User: The target is a bacterial protein with a TetR-type helix-turn-helix domain: MTEPTDQNLTKGARTAARIMDVAESLFAEQGYEGTSLRQIAAGAGIQEPGLYNHFGSKQGLYEAVLFRGLNPMAEAMTERLGAAVGLRDYTDLPAKMTDLLLEHPQMAALFHQALQGNADSVGNQLVQGWLDNLFIQGMASIEHMGGAESDKETLALNVIAMFNLVTGYFLSTRIFESLVDGDITSSDNVRRQKILLRKVIRAMLIN
The starting binder is a nanobody: EVQLVESGGGVVQPGGSLRLSCVASRITDDDYIMAWYRQTPGNQRDWLATIFPGGAKMYADSVKGRFTVSRDNAKNTVYLQMNSLRPEDTALYYCRDFITGYWGQGTLVTVSS

Folding the sequences together gives this model.
């Protein structure tokens, strides 16, 4: 299936995408509470009422931005965990998540901000719900592969650790540059990260 | 446990319309995020549309302008209105509660001349 080009998109679709891009950057830099619809509208080159026509509210826009980042990851998780037939399907999942986040690297900051917000916030519920699904599917996968008797606390810590390794990579640009004067997201470093992720998840699954 | 039941699928000619329904049981508030997907044989499920508690709606580029998602909170029901249907829209259509990750069983849509 071919993605439409910019020339094939309607004016409304291009405007919605631009609003979400601006919102993603501002939410990542300033947080949800520190970002106003006026700032987003100005950054997108539109008036504030135009924003309401597309998303209904600041919360609606925030939910849409989070969903845009989470949905491809949720789809990849369902494909690899729901119908998994071998160990490689499980050990390649974090590498796939890394590739998806490379398309929207600021989403890592948004995910962590959402988790640190109020427990009742929609952002917290979205990200935490996604992690809960990974936990449930991870437990089912362990049982399928021979029924390791890991307690649920250990599985939860493993899921949280993998989430932090995948997302924390994208939060570490300044530290990496300081340590080795390099770009953490270069193709060579992405390959190094994926090798590390495969080692860690294999150790969690096999012992 | 959330149960999702899709309905409204059927056979329709190209250019026709269908409205799919997804009834969500055991959801006790209006803060769910409901998404529609479709799947053809041998392929991954493709995301189509999502409706959020805050009123936002999102659509995949392949269906923008033809499909509309809507919600009736009193009935715990989400709808997918599909217009200007094409043969390539033939698929098994699913709804999903994105927060819990539960899927419905699917409803088949066939678009054929």
């Amino acid at each position: 299936m071919t993605e439409p080009t910019d020339q094939n998109l309607t004016k409304g679709a291009r405007t919605a995408a631009r609003i979400m891009d601006v919102a993603e950057s501002l939410f990542a830099e300033q947080g949800y509470e520190g970002t106003s619809l006026r700032q987003i509208a100005a950054g997108a080159g539109i008036q504030e009422p135009g924003l309401y026509n597309h998303f209904g509210s600041k919360q609606g826009l925030y939910e849409a931005v989070l969903f845009r980042g989470l949905n491809p990851m949720a789809e990849a998780m369902t494909e690899r965990l729901g119908a998994a037939v071998g160990l490689r399907d499980y050990t390649d999942l974090p590498a796939k998540m890394t590739d998806l986040l490379l398309e929207h690297p600021q989403m890592a900051a948004l995910f962590h901000q959402a988790l640190q917000g109020n427990a009742d916030s929609v952002g917290n519920q979205l990200v935490q719900g996604w992690l809960d699904n990974l936990f449930i599917q991870g437990m089912a996968s362990i049982e399928h592969m021979g029924g390791a008797e890991s307690d649920k606390e250990t599985l939860a810590l493993n899921v949280i650790a993998m989430f932090n390794l995948v997302t924390g990579y994208f939060l570490s640009t300044r530290i990496f540059e300081s340590l080795v004067d390099g770009d953490i997201t270069s193709s060579d470093n992405v390959r190094r990260q994926k090798i590390l992720l495969r080692k860690v998840i294999r150790a969690m699954l096999i012992n | 446990e959330v149960q999702l039941v899709e309905s409204g699928g059927g056979v329709v000619q190209p250019g026709g319309s269908l409205r799919l329904s997804c009834v969500a049981s055991r959801i006790t508030d209006d803060d769910y995020i409901m998404a529609w997907y479709r799947q053809t044989p041998g392929n991954q499920r493709d995301w189509l549309a999502t409706i959020f508690p805050g009123g936002a709606k999102m659509y995949a580029d392949s269906v923008k302008g033809r499909f509309t998602v809507s919600r009736d909170n009193a009935k715990n029901t989400v709808y997918l209105q599909m217009n200007s249907l094409r043969p390539e829209d033939t698929a098994l259509y699913y709804c999903r509660d994105f927060i819990t990750g539960y899927w419905g069983q699917g409803t088949l849509v066939t678009v054929s001349s």
Where is the site?

Expert: It lies on target helices, including the stretches around F67 and L126. Numbering is sequential along each chain, with no antibody scheme. All structures and binding effects here are predicted, and none is an experimental result.

User: What does A56H+M58F+R96L do to the nanobody?

Expert: It underperforms the start in silico. The replacements put rings into CDR2 and remove a charge from CDR3, but neither design has a reliable pose, so contacts cannot explain the difference.

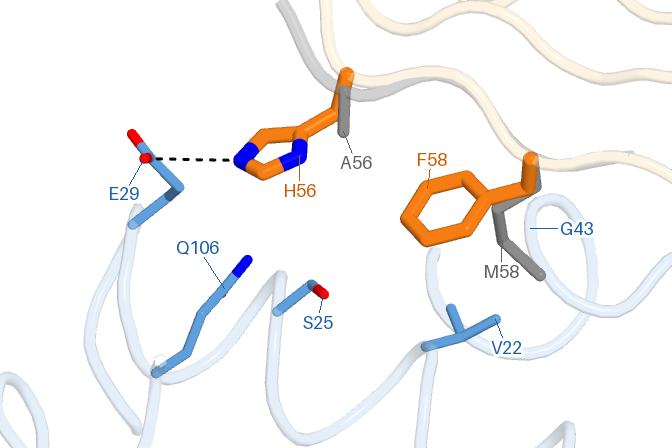
Binder M58F and A56H with target V22, S25 and E29, the old binder overlaid on the new pose; old side chains are gray, new ones orange and target residues blue. In every panel, a dashed line is a polar contact in that particular model; the text counts only contacts that most of the models share.

User: And T50A+M58Q, both in CDR2?

Expert: This is a poorer predicted binder than the start. Position 50 loses a hydroxyl and 58 turns polar, but the placement remains too uncertain to interpret.

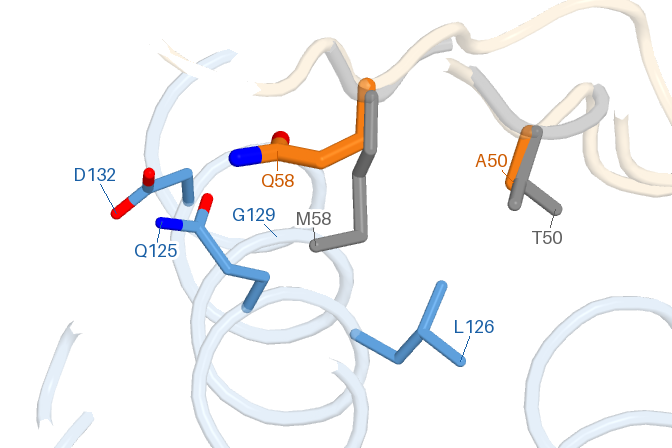
Binder M58Q and T50A with target Q125, L126 and G129, the old binder overlaid on the new pose.

User: What about F98W in CDR3?

Expert: Predicted affinity rises, making this variant the incumbent, the best so far. Where the start has no credible pose, W98 now rests against target F67, L70 and L126. The larger indole ring probably covers this hydrophobic patch more fully than phenylalanine can.

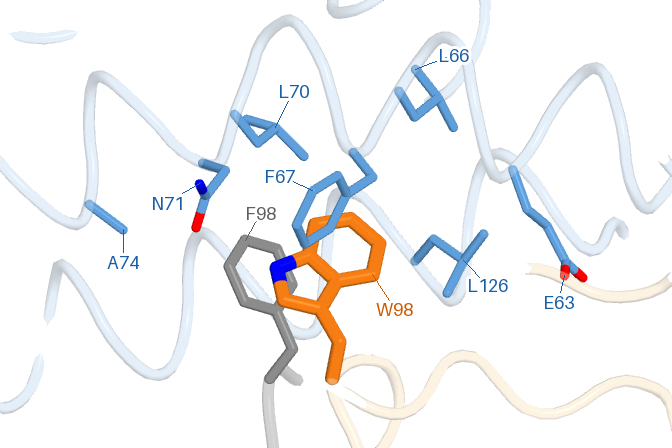
Binder F98W with target F67, L70 and L126.

User: How does G54L in CDR2 compare?

Expert: It is much less likely to bind, by the model. The incumbent's G54 only grazes the target stretch from Y52 to G56, and with leucine no dependable pose remains. A bulky side chain may crowd that spot in this orientation, or the loop may need glycine's flexibility.

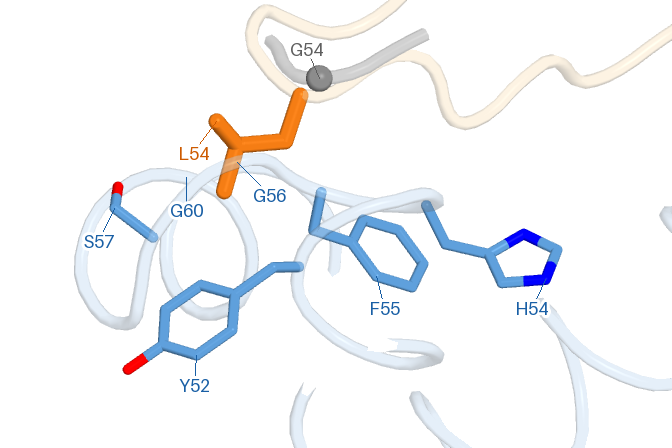
Binder G54L with target Y52, H54 and F55, overlaid on the earlier pose.

User: What happens with M58W+R96V+W98V?

Expert: The modelled interaction gets far weaker, and the pose becomes uncertain. In the incumbent, M58 lies against target F67 and R68, R96 brushes N133, and W98 covers the hydrophobic patch. Shrinking W98 is a plausible cause, though the three effects cannot be separated.

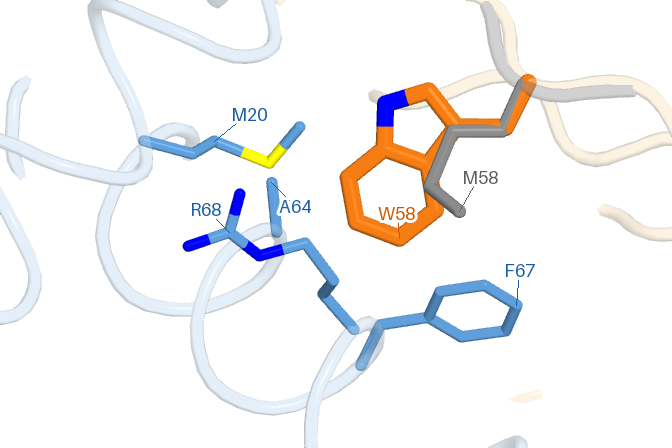
Binder M58W with target M20, F67 and R68, overlaid on the earlier pose.

User: And G54Y+W98G?

Expert: Predicted affinity falls steeply, with no trustworthy placement. Glycine removes the ring that meets target F67, L70 and L126, while tyrosine adds bulk at binder position 54. Either could be responsible.

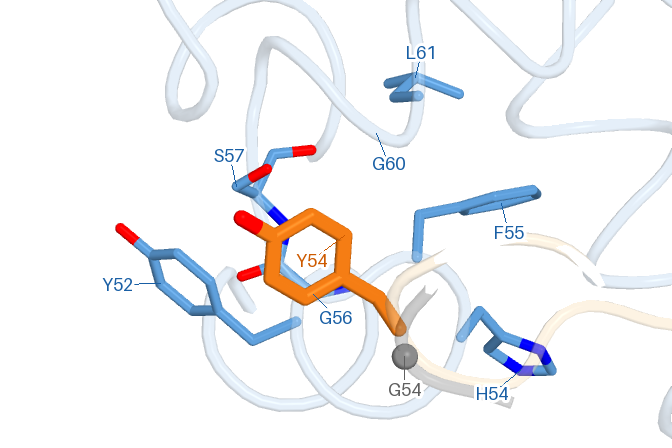
Binder G54Y with target Y52, H54 and F55, overlaid on the earlier pose.

User: What does G54S+M58W give?

Expert: A poorer predicted binder than the incumbent. W98 is retained, yet the pose is unreliable. A rigid tryptophan may fit against target F67 and R68 less well than flexible methionine, but the serine could also contribute.

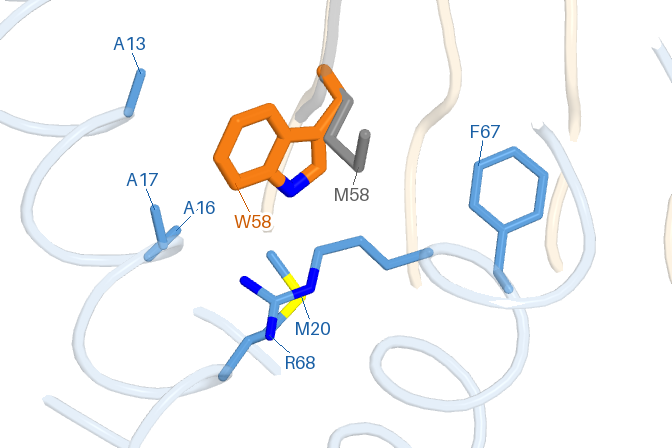
Binder M58W with target M20, F67 and R68, overlaid on the earlier pose.

User: How about F52Y+G54Y+W98L?

Expert: It underperforms badly in silico and has no convincing pose. The incumbent's F52 sits against target A64 and F67, a nonpolar surface that may not suit an added hydroxyl. Position 54 also grows and 98 shrinks, so no single cause stands out.

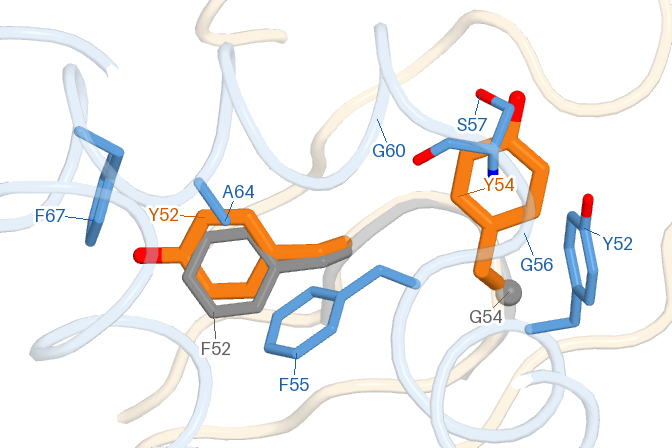
Binder F52Y and G54Y with target F55, A64 and F67, overlaid on the earlier pose.

User: And F52L+G54P+I99V?

Expert: By the model, binding is far less likely, and the pose is in doubt. The variant trims two packing residues, F52 against target A64 and F67, and I99 in CDR3 against L126. Proline also restricts the CDR2 backbone, which may matter, but is not tested alone.

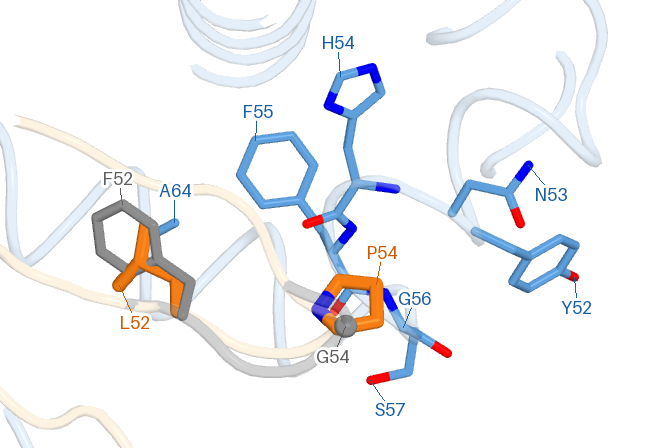
Binder G54P and F52L with target H54, F55 and A64, overlaid on the earlier pose.

User: What does T50D do?

Expert: It makes the modelled interaction much weaker. T50 packs against target F67, whereas the aspartate variant has no reliable placement. Burying a negative charge beside an aromatic ring, away from water, is probably costly.

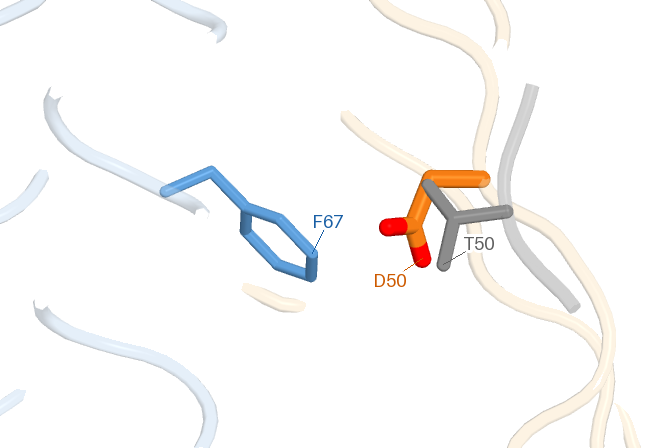
Binder T50D with target F67.

User: What about F52L+G54S?

Expert: It outperforms the incumbent by a wide margin in silico and replaces it. The pose shifts. L52 keeps the contacts with target A64 and F67 and adds E63. Where glycine only skimmed the target, S54 hydrogen-bonds to E63 through both backbone and side chain.

Elsewhere, binder P53 gains target V122, M58 gains M20 and A64, and A56 loses F55. Each replacement has already appeared in a losing combination, so the gain belongs to the pair. Perhaps the smaller leucine lets the loop settle where serine can reach the carboxylate.

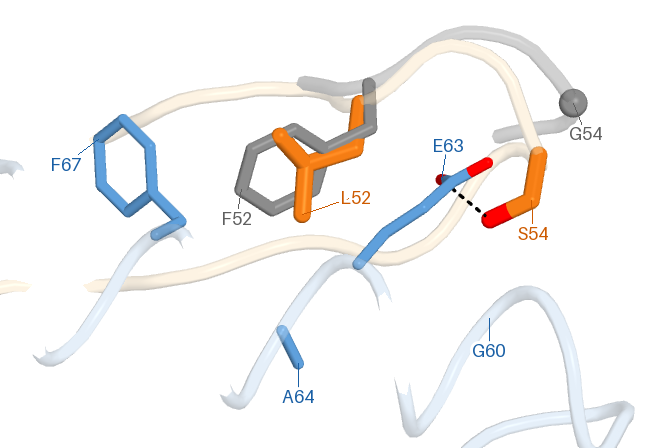
Binder F52L and G54S with target E63, A64 and F67, the old binder overlaid on the new pose.

User: And P53S+A56V+T100N?

Expert: This is a better predicted binder and becomes the incumbent. S53 trades proline's contact with target V122 for backbone and side-chain hydrogen bonds to E63; unlike proline, serine has an amide hydrogen and a hydroxyl to donate. V56 keeps alanine's contact with target G60 and also reaches F55. In CDR3, N100 merely brushes N133, as threonine does. The contacts point to the CDR2 replacements, although neither is isolated.

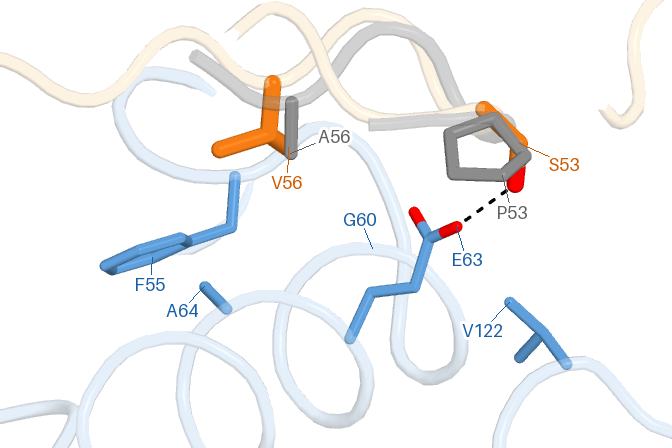
Binder P53S and A56V with target F55, G60, E63 and V122.

User: How does L52I+I99G fare?

Expert: Predicted affinity drops sharply, and the pose is no longer dependable. Isoleucine branches nearer the backbone and may not reproduce leucine's fit against target E63, A64 and F67. Glycine also removes the side chain that meets L126, so the cause is unresolved.

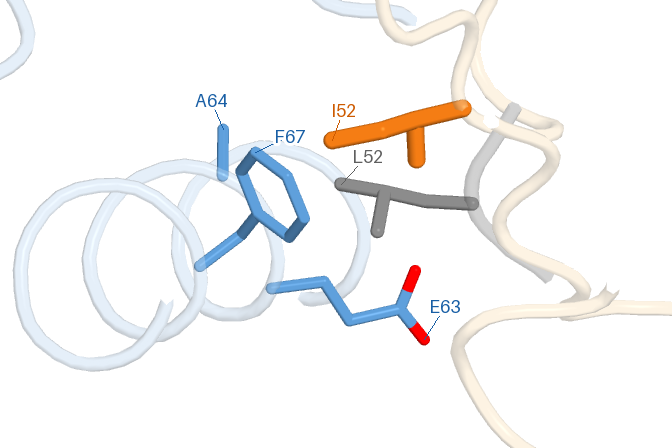
Binder L52I with target E63, A64 and F67.

User: And I33R+S53R+W98M?

Expert: The result is a far poorer predicted binder, without a credible pose. In the incumbent, I33 in CDR1 contacts target L126, S53 bonds to E63, and W98 lies against F67, L70, A74 and L126 while hydrogen-bonding to N71. Methionine can supply neither that broad ring nor its donor, and arginine at 33 brings charge to a hydrophobic contact. Any attraction between R53 and E63 appears not to compensate.

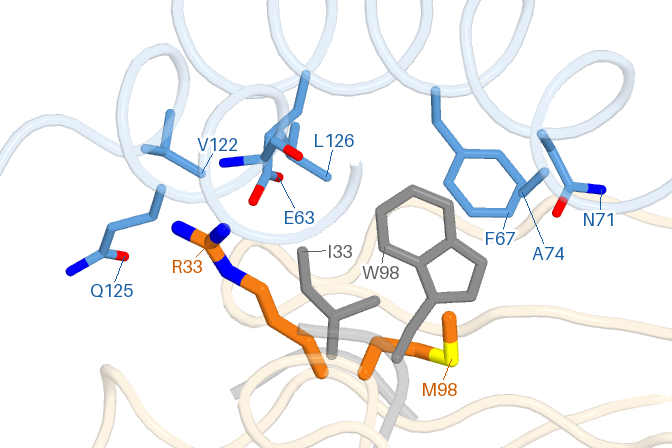
Binder W98M and I33R with target F67, N71 and L126, overlaid on the earlier pose.

User: What does S54Q do?

Expert: Predicted affinity is essentially unchanged, and the incumbent stays. Q54 keeps the backbone hydrogen bond to target E63 and loses the side-chain one, but packs against Q59, G60 and E63. The packing may offset the lost bond. In the shifted pose, this position evidently has room for a longer polar side chain.

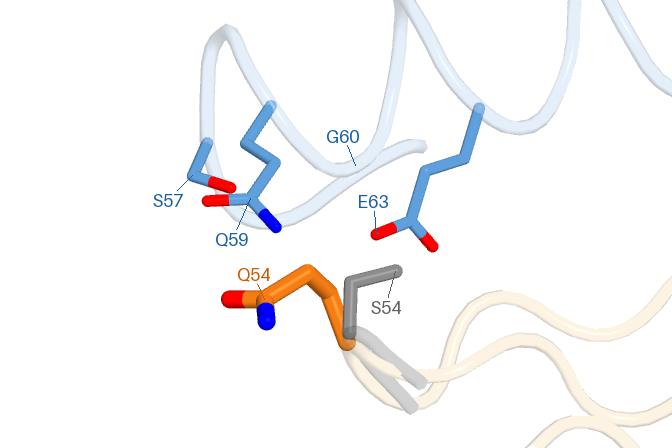
Binder S54Q with target Q59, G60 and E63.

User: Which design is best overall?

Expert: The one carrying F52L+P53S+G54S+A56V+F98W+T100N, which has a confidently modelled interface and far outperforms the start in silico: EVQLVESGGGVVQPGGSLRLSCVASRITDDDYIMAWYRQTPGNQRDWLATILSSGVKMYADSVKGRFTVSRDNAKNTVYLQMNSLRPEDTALYYCRDWINGYWGQGTLVTVSS

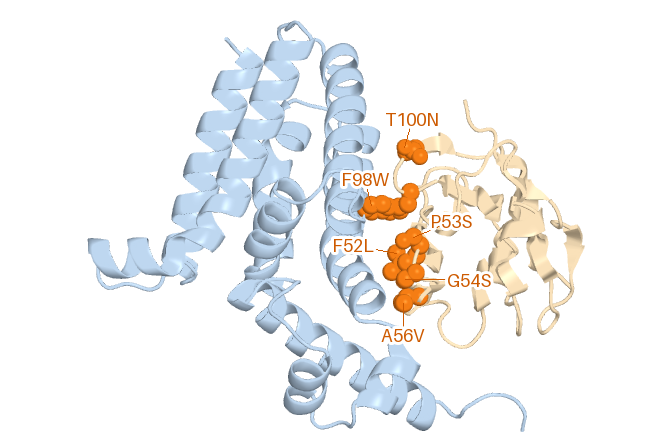
The final complex, with the target pale blue, the binder pale orange and side chains that differ from the start as orange spheres.

User: What does this target want from a binder?

Expert: The predictions favor hydrophobic cover around target F67 and L126, with hydrogen-bond donors facing E63. Binder W98 spans the hydrophobic patch and bonds to N71. Binder T50, L52 and M58 also surround F67, while I33 and I99 meet L126. In the framework, W47 packs against target F67, N71 and E75, with a backbone bond to E75, and Q44 contacts E79, though neither position is varied.

In CDR2, the predictions favor leucine at 52 together with serine at 53 and serine or glutamine at 54, plus valine at 56 against target F55 and G60.

They disfavor aspartate at binder position 50 and, at least in the earlier pose, leucine at 54. Variants that shrink W98 or I99, replace M58 or put arginine at 33 and 53 also do worse, though always alongside other replacements, so those warnings are less certain.